# Fitting a nanobody to a sigma-70 region 2 domain

A surface that mixes greasy side chains with charged ones poses a double problem: a binder must cover the first without leaving the second stripped of water and unpaired. The site considered here was such a surface, with aromatic, aliphatic and basic residues close together on the RNA polymerase sigma-70 region 2 domain-containing protein of Flavivirga rizhaonensis. The binder was a nanobody. All structures and binding outcomes below came from computation, and none was measured.

Target sequence: MNNKIFSNKELMERVKRSDHKAYKLLYERLWESLYIKAFSMLGDKDLAKDVIQDIWISLWEGRSEIKNDNIEGYLMNAVRFKVYNEFRNLKYQNYLLS

Starting nanobody: QVQLVESGGGSVQAGGSLRLSCVASGDTSDTDAMGWFRQAPGKEREGVAALLVVDGDPYYADSVKGRFTVSLDNAKNTVYLQMNSLKPEDTALYYCAALDVLIRRGKAILKPDYWGQGTQVTVSA

Backbone model:
Amino acid sequence: MNNKIFSNKELMERVKRSDHKAYKLLYERLWESLYIKAFSMLGDKDLAKDVIQDIWISLWEGRSEIKNDNIEGYLMNAVRFKVYNEFRNLKYQNYLLS
Amino acid sequence: QVQLVESGGGSVQAGGSLRLSCVASGDTSDTDAMGWFRQAPGKEREGVAALLVVDGDPYYADSVKGRFTVSLDNAKNTVYLQMNSLKPEDTALYYCAALDVLIRRGKAILKPDYWGQGTQVTVSA
């Protein structure tokens, strides 16, 4: 079946109009790369899953207010912000030598 | 792959200032932070300053707090280290690094992933 190949930008435009099918498809395309990033930062599968869940919920709830045309970059930065905010009171302490 | 090129090193009298620059090129999309490290002769490389690339507080080693400032110009993919009130103890080879941020056991770790070749800073008494 040749599904019309919507770009992620096109899918997000539909998501802004409350299209649940576009939201599901966008999730299916992007969730794994976001999870891999979250897991690389956190080293914990359950924490990474929580981050991803929160990001997708926030995307849907705030969908009409998102202005960024690059949804992939937007969501990757959302992973970073979520991780940093959860651990904002931590002191940066160590760096590994090359 | 990330390429890092430092510049701005040189010789200065104690109390002087220098500004280091580091231009990043290649695929920086996975880089979480940028930072500066230094290595004096006969010593281990140590962290100097770092900055999260998305909306974070800077980190400074205690020995440079109040004297050094790290900043980032995203439009130029360039991280800077402004070094004021320089001391002979600041003499070292200064390296730029692209860093991953890892959260482990409730601590944030800045892990160098890519290094520049270094720029020499020499501070005479």
């Amino acid at each position: 079946m040749n599904n019309k190949i919507f770009s992620n930008k096109e899918l997000m435009e539909r998501v802004k109009r409350s299209d649940h099918k576009a939201y599901k498809l966008l999730y299916e395309r992007l969730w794994e790369s976001l999870y891999i990033k979250a897991f690389s930062m956190l080293g914990d599968k359950d924490l990474a899953k929580d981050v991803i869940q929160d990001i997708w919920i926030s995307l849907w709830e705030g969908r009409s207010e998102i202005k960024n045309d690059n949804i992939e970059g937007y969501l990757m930065n959302a992973v970073r912000f979520k991780v940093y905010n959860e651990f904002r009171n931590l002191k940066y302490q160590n760096y590994l030598l090359s | 792959q990330v390429q890092l090129v430092e510049s701005g090193g040189g010789s200065v009298q104690a109390g002087g200032s220098l500004r280091l620059s580091c231009v990043a090129s290649g695929d920086t999309s996975d880089t979480d932070a940028m930072g500066w490290f230094r290595q004096a002769p006969g010593k281990e490389r140590e962290g100097v300053a770092a900055l999260l690339v998305v909306d974070g507080d800077p980190y400074y080693a205690d020995s440079v707090k109040g004297r050094f400032t790290v900043s980032l110009d995203n439009a130029k993919n360039t991280v800077y280290l402004q070094m004021n009130s320089l001391k002979p103890e600041d003499t070292a080879l200064y390296y730029c690094a692209a860093l991953d941020v890892l959260i482990r056991r409730g601590k944030a770790i800045l892990k160098p992933d890519y290094w520049g070749q270094g720029t020499q800073v020499t501070v005479s008494a």

Residues are numbered sequentially along each chain, without an antibody numbering scheme.

In the starting model, nanobody Asp32 in CDR1 formed salt bridges with target Lys37 and Arg80. In CDR2, Leu52 and Val54 lay against target Tyr84. CDR3 placed Ile103 among target Leu42, Val83, Phe87 and Leu90, while its Arg104 hydrogen-bonded to the backbone of target Met41. Each variant was made from the best design so far, the incumbent, and compared with it.

## 1. V54I, G106A and L110F

Together, V54I, G106A and L110F were predicted to strengthen binding. In CDR2, Ile54 kept target Asn77 and Tyr84 and exchanged Arg80 for Phe81, a suitable partner for a larger hydrocarbon. In CDR3, Ala106 remained peripheral, while position 110 left target Tyr92 for Tyr95 and Leu97 and made backbone hydrogen bonds with Leu96 and Ser98.

The pose also shifted, bringing nanobody Asp55 and Asp57 into salt bridges with target Arg88. No single change could be credited, and all three passed into the new incumbent.

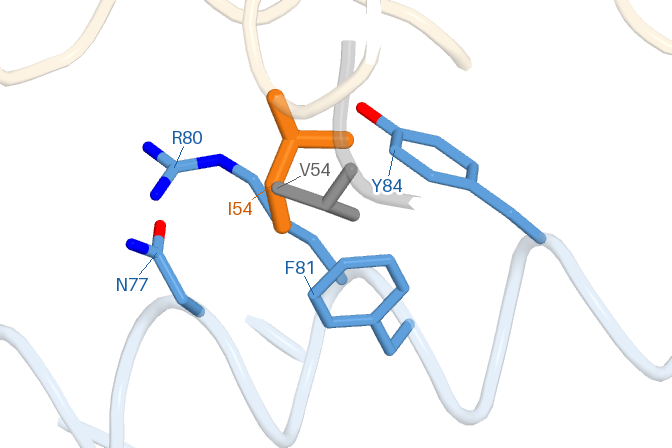
V54I beside target Asn77, Arg80, Phe81 and Tyr84, with the old side chain gray, the new one orange and target residues blue. Throughout, dashed lines are the polar contacts of just the one model drawn; the text goes by what most predictions agree on, which may be fewer bonds.

## 2. I54V and R104Y

Computed binding fell sharply with I54V and R104Y, and the variant could not be placed reliably. Valine shortened the side chain that had reached target Phe81, and tyrosine removed the arginine that had bonded to the backbone of target Met41. Since Val54 had been tolerated in the starting design, suspicion fell more on Tyr104, although neither change was isolated.

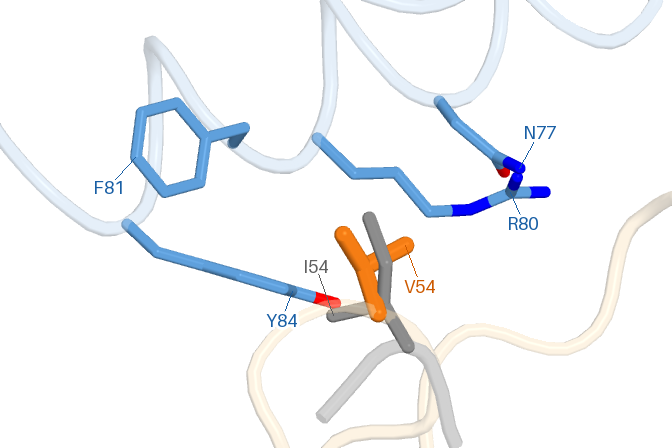
I54V near target Asn77, Arg80, Phe81 and Tyr84.

## 3. D57P, A108P and F110E

The variant carrying D57P, A108P and F110E ranked far lower, with no dependable binding geometry. Each change offered a possible cause. Pro57 could not replace the salt bridge to target Arg88. Pro108 lacked an amide hydrogen where alanine had paired its backbone with target Asn94 and Leu96. Glu110 brought charge to a position that had faced hydrophobic target Tyr95 and Leu97.

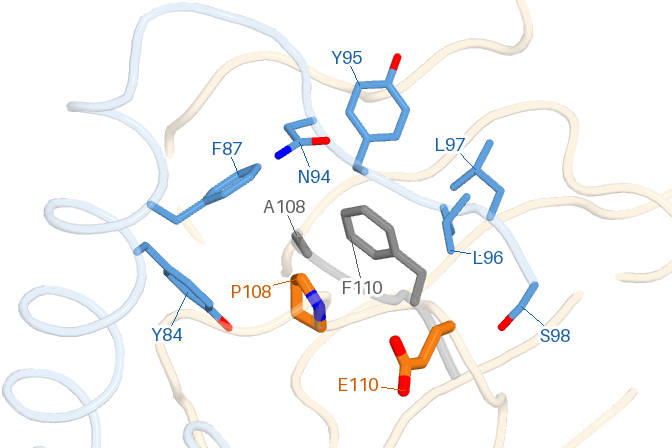
A108P and F110E overlaid on the earlier design's pose, near target Phe87 and Asn94 through Ser98.

## 4. L102I

L102I was predicted to be harmless, ranking about level with the incumbent. Both isomers only grazed target Ser40 and Met41, so moving the branch point of this CDR3 side chain probably had little packing to disturb. The incumbent kept Leu102.

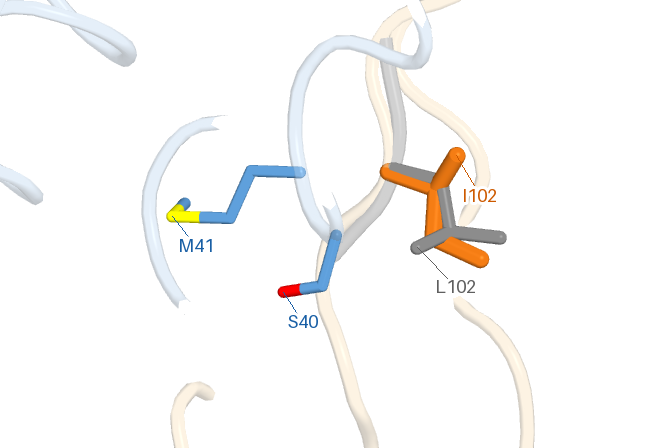
L102I beside target Ser40 and Met41.

## 5. D30S, D32S and K107R

The predicted effect of D30S, D32S and K107R was strongly negative, and the docking became uncertain. The serines stripped negative charge from CDR1, where Asp32 had paired with target Lys37 and Arg80 and Asp30 had lain at their fringe. Arg107 preserved the charge of a lysine resting against target Asn94. Loss of the Asp32 salt bridges was the likeliest cause, though not a proven one.

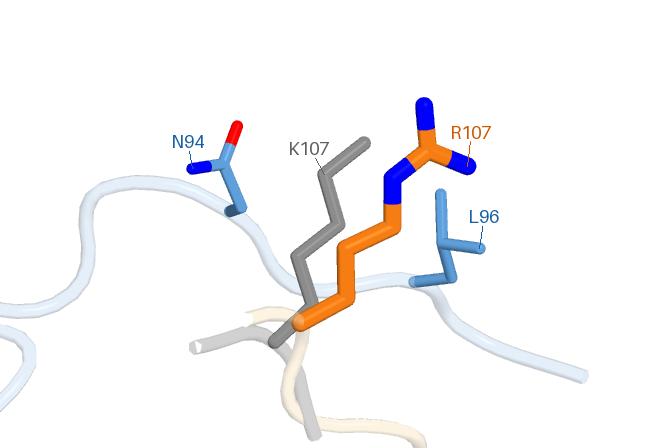
K107R near target Asn94 and Leu96.

## 6. L52V

L52V was predicted to weaken binding. The smaller CDR2 residue still met target Tyr84, and elsewhere nanobody Ile54 gained contact with target Arg80 and nanobody Arg104 with the backbone of target Ser40. These contacts did not explain the decline. The shorter valine may simply have fitted the aromatic ring less closely.

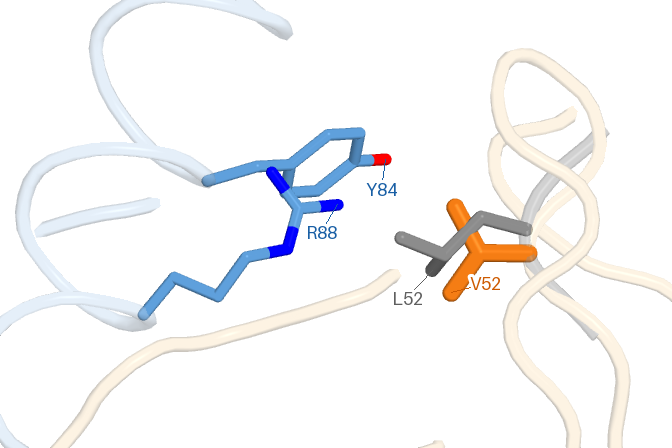
L52V with target Tyr84 and Arg88.

## 7. I54T, R104Y and A108T

Combining I54T, R104Y and A108T was predicted to be very harmful and yielded no trustworthy complex. The threonines introduced hydroxyl groups where nanobody Ile54 had met target Phe81 and Tyr84 and nanobody Ala108 had met target Phe87. Burying a hydroxyl without a partner is costly, but Arg104 had again been removed, so the blame could not be divided.

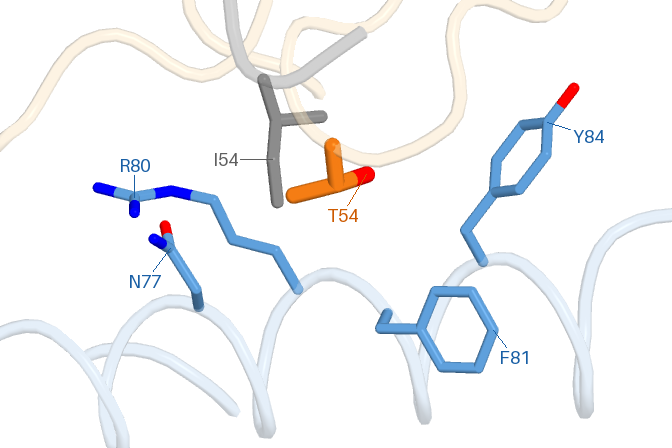
I54T among target Asn77, Arg80, Phe81 and Tyr84.

## 8. L52Y

With L52Y alone, computed binding dropped steeply and the pose was left in doubt. Leucine had rested against target Tyr84, and a rigid phenol ring may have been too large for that space. Taken with the valine result, this suggested a narrow size preference at nanobody position 52.

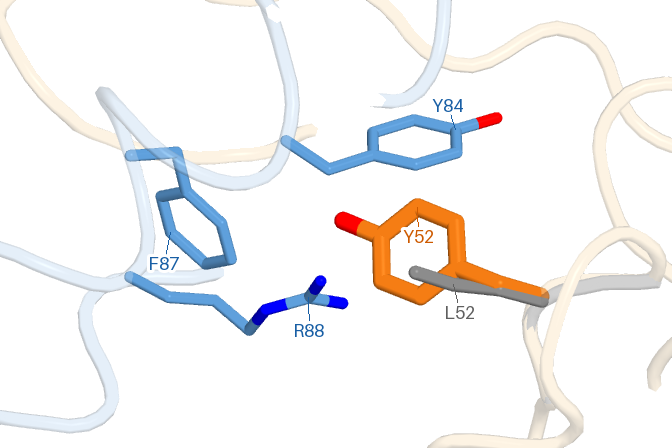
L52Y superimposed on the earlier design's pose, beside target Tyr84, Phe87 and Arg88.

## 9. D55G

D55G ranked far below the incumbent. Glycine made no lasting contact in place of the salt bridge to target Arg88, and the pose shifted. Nanobody Asp57 lost its own bridge to that arginine, and nanobody Ala108 left target Phe87. Asp55 therefore seemed to hold CDR2 in position, although the flexibility of glycine could have added to the damage.

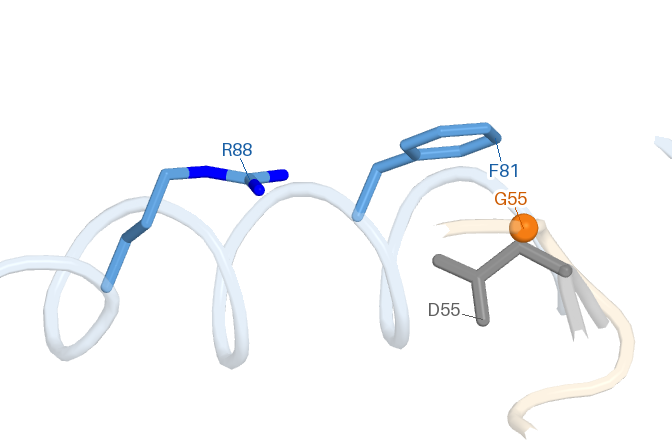
D55G near target Phe81 and Arg88.

## 10. I103Y

The predicted effect of I103Y was negative. The CDR3 tyrosine kept the backbone hydrogen bond to target Met41 and the contacts with Val83 and Phe87, and added packing against Met41 and Tyr84. However, nanobody Val101 lost target Tyr84, and nanobody Ala108 lost target Phe87. The ring apparently made room for itself at its neighbours' expense.

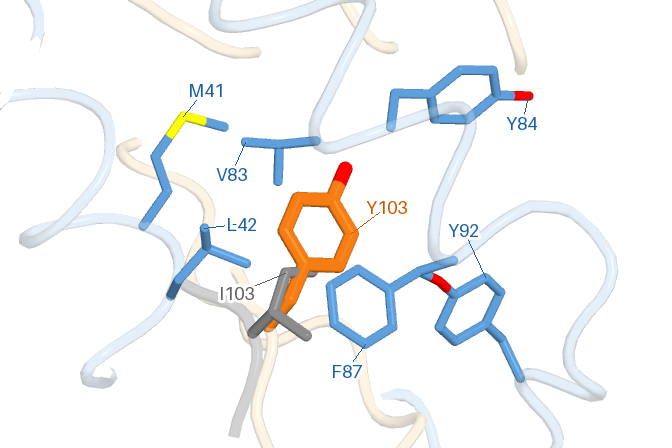
I103Y among target Met41, Leu42, Val83, Tyr84 and Phe87.

## 11. A108L and F110L

Computed binding went up with A108L and F110L. Leu108 kept alanine's contact with target Phe87 and extended to Tyr95. Leu110 gave up that tyrosine but stayed against target Leu97, and both positions retained their backbone hydrogen bonds to the target's terminal strand.

Elsewhere, nanobody Val101 reached target Met41 and nanobody Arg104 bonded to the backbone of target Ser40. Redistributing hydrophobic bulk along CDR3 may have improved the fit, and both changes entered the new incumbent.

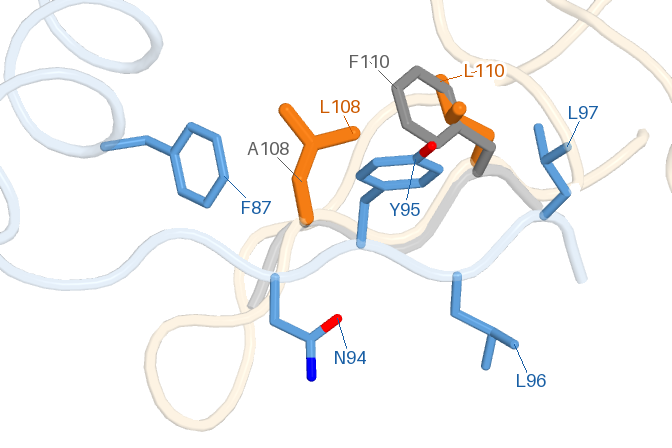
A108L and F110L alongside target Phe87, Asn94, Tyr95, Leu96 and Leu97.

## 12. D32V

D32V was predicted to weaken binding severely, and no credible pose emerged. Valine could not pair with target Lys37 and Arg80 as the carboxylate had. This single change supported the inference from variant 5 that CDR1 needed an acid facing these basic residues.

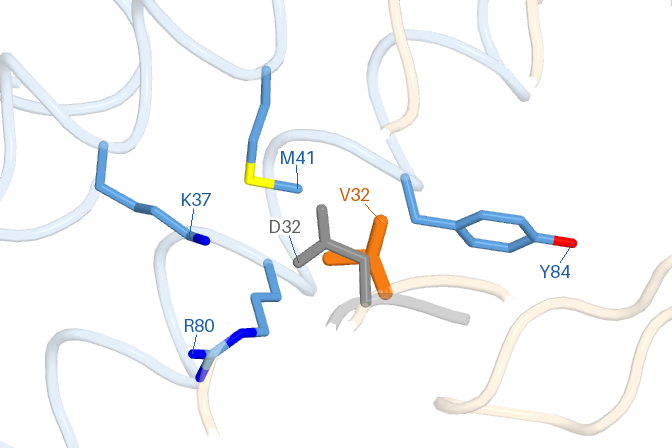
D32V near target Lys37, Met41, Arg80 and Tyr84.

## 13. I103L

I103L was predicted to be helpful. Leucine preserved the backbone bond to target Met41 and the packing with Leu42, Val83 and Phe87, and also reached Glu86, although nanobody Val101 lost touch with target Met41. Leucine branches farther from the backbone than isoleucine, which probably set its bulk better within this hollow. The variant became the incumbent.

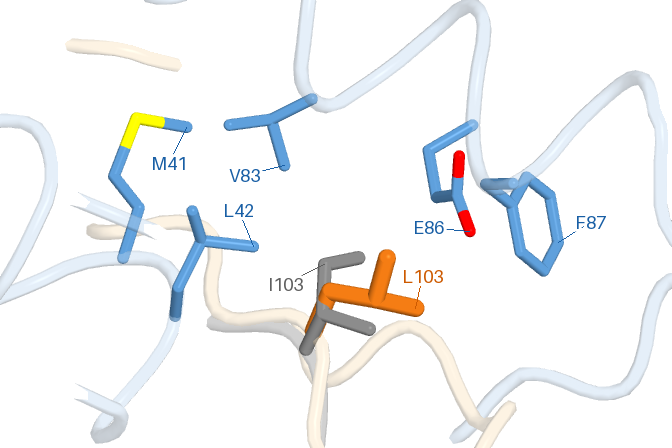
I103L with target Met41, Leu42, Val83, Glu86 and Phe87.

## 14. L103V

Computed binding went down markedly with L103V. Valine retained target Met41, Leu42 and Phe87 but fell short of Val83 and Glu86, and the adjacent nanobody Arg104 lost its bond to target Ser40. Where tyrosine had seemed too bulky, valine appeared to leave the hollow underfilled.

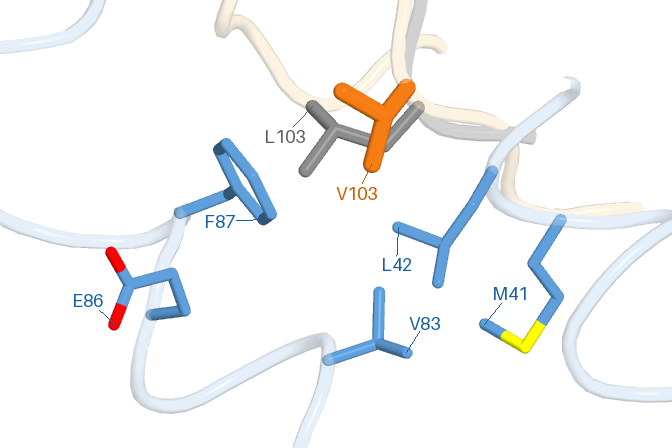
L103V against target Met41, Leu42, Val83, Glu86 and Phe87.

## 15. V101I and L103I

The pair V101I and L103I ranked much lower. Nanobody position 101 moved from target Tyr84 to Met41, while Ile103 lost target Leu42, Val83 and Glu86. Nanobody Tyr60 and Leu108 also lost backbone bonds to target Tyr95 and Asn94, respectively. Ile103 had packed more fully beside Val101 in variant 11, so the enlarged residue 101 probably disturbed the loop.

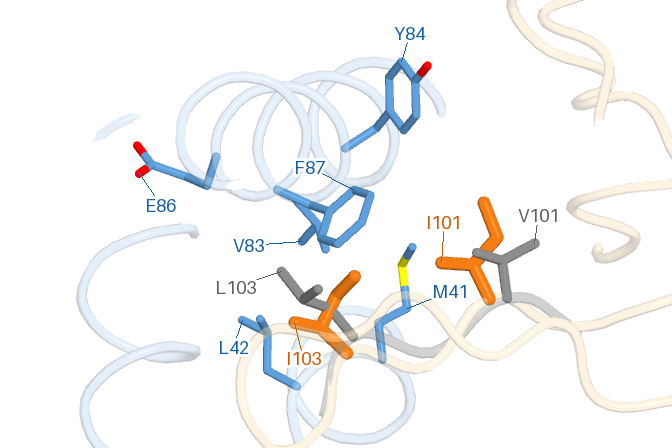
V101I and L103I near target Met41, Leu42, Val83, Tyr84, Glu86 and Phe87.

## 16. L52G, D55A and L103I

L52G, D55A and L103I together had a large negative predicted effect. Gly52 scarcely reached target Tyr84, Ala55 touched target Phe81 instead of pairing with Arg88, and Ile103 exchanged target Glu86 for Leu90. The pose shifted, and nanobody Asp57 again lost target Arg88. All three positions had already proved sensitive in the models, so each may have contributed.

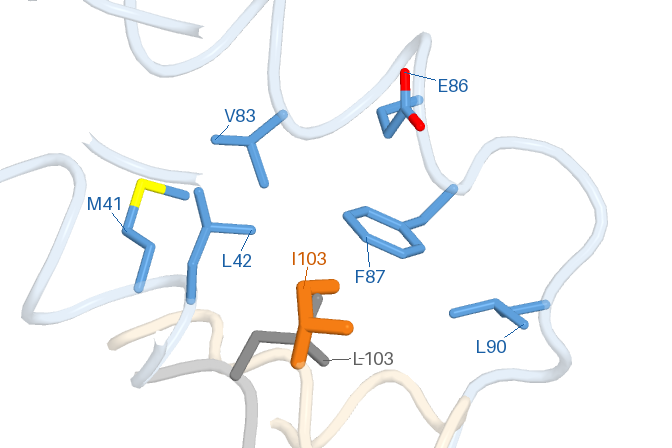
L103I beside target Met41, Leu42, Val83, Glu86, Phe87 and Leu90.

## 17. R104Y, A106G and K111S

R104Y, A106G and K111S were predicted to be strongly harmful. Tyr104 found no steady partner, whereas arginine had hydrogen-bonded to the backbone of target Ser40 and Met41. The other changes affected marginal CDR3 contacts, near target Phe87 and Leu90 for position 106 and Ser98 for position 111. Every variant containing Tyr104 had ranked far lower, which implicated the loss of arginine's hydrogen-bond donors, though that change was never made alone.

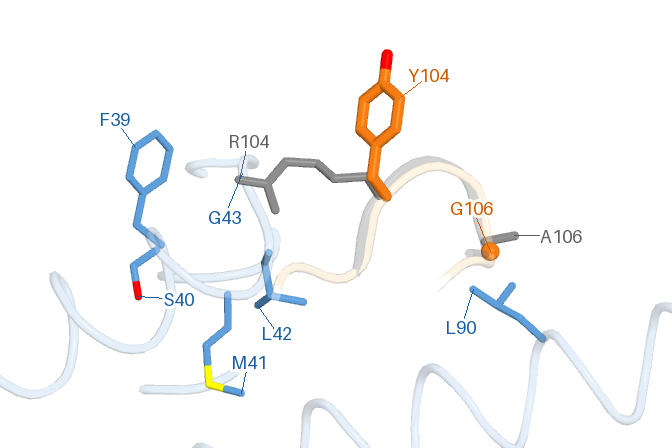
R104Y and A106G near target Phe39 through Gly43 and Leu90.

## 18. L108V

L108V lowered computed binding greatly and left the binding mode unresolved. Leucine had spanned target Phe87 and Tyr95 while its backbone paired with Asn94 and Leu96. Shortness alone was a poor explanation, since alanine had been tolerated here in earlier incumbents. Valine's branching next to the backbone may instead have crowded the pairing.

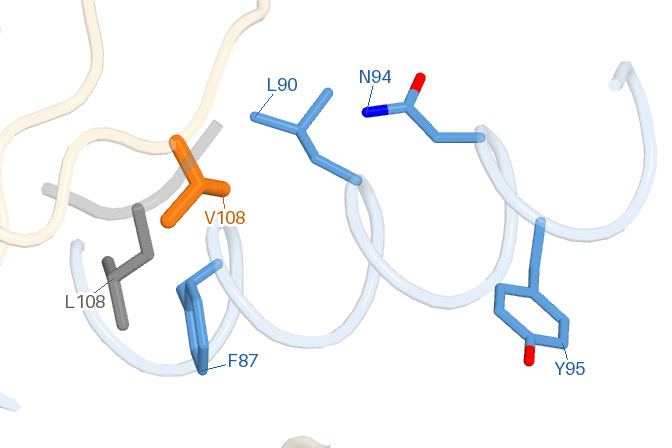
L108V near target Phe87, Leu90, Asn94 and Tyr95.

## 19. L103Y and K107R

With L103Y and K107R, the design ranked far lower. Tyr103 gained packing with target Met41 but lost Leu42 and Glu86, while Arg107 kept target Tyr95 and lost Asn94. Nanobody Ile54 and Val101 both left target Tyr84. This echoed the apparent crowding by tyrosine in variant 10, although the arginine's share remained unknown.

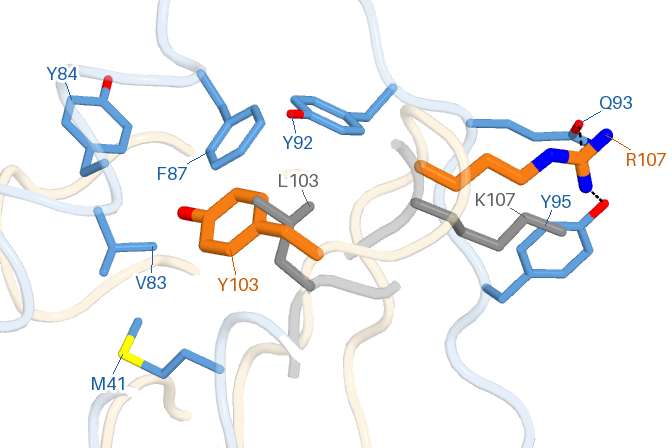
L103Y and K107R with target Met41, Val83, Tyr84, Phe87 and Tyr95.

## The final design

Variant 13 was the best overall, ranking far above the start with a confidently predicted interface. It carried V54I, I103L, G106A and A108L, and position 110 had returned to leucine.

Final nanobody: QVQLVESGGGSVQAGGSLRLSCVASGDTSDTDAMGWFRQAPGKEREGVAALLVIDGDPYYADSVKGRFTVSLDNAKNTVYLQMNSLKPEDTALYYCAALDVLLRRAKLILKPDYWGQGTQVTVSA

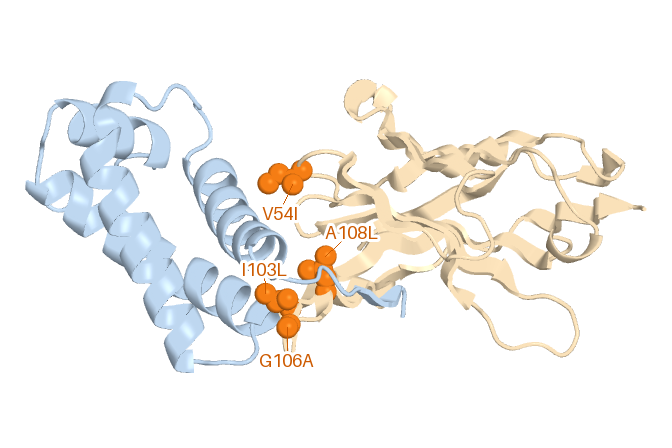
The whole final complex, with the target pale blue, the nanobody pale orange and side chains that differ from the start as orange spheres.

## What this target wants from a binder

The predictions favored acids opposite the target's basic residues: nanobody Asp32 for target Lys37 and Arg80, and nanobody Asp55, accompanied by Asp57, for target Arg88. More tentatively, they favored Arg104 as a donor to the backbone of target Ser40 and Met41.

On the hydrophobic surface, they favored aliphatic side chains of closely matched shape. Nanobody Leu52, Ile54 and Val101 covered target Tyr84, and nanobody Leu103 filled the hollow formed by target Leu42, Val83, Glu86 and Phe87. Nanobody Leu108 and Leu110 combined backbone pairing along the target's terminal strand with packing against its Phe87, Tyr95 and Leu97.

The changes to avoid, on these predictions, were removal of the acid at nanobody position 32 or 55, tyrosine or valine at 52 or 103, and valine at 108. Isoleucine at 101, tyrosine at 104, and proline or charge in the strand-pairing segment were also suspect, though they appeared only alongside other changes.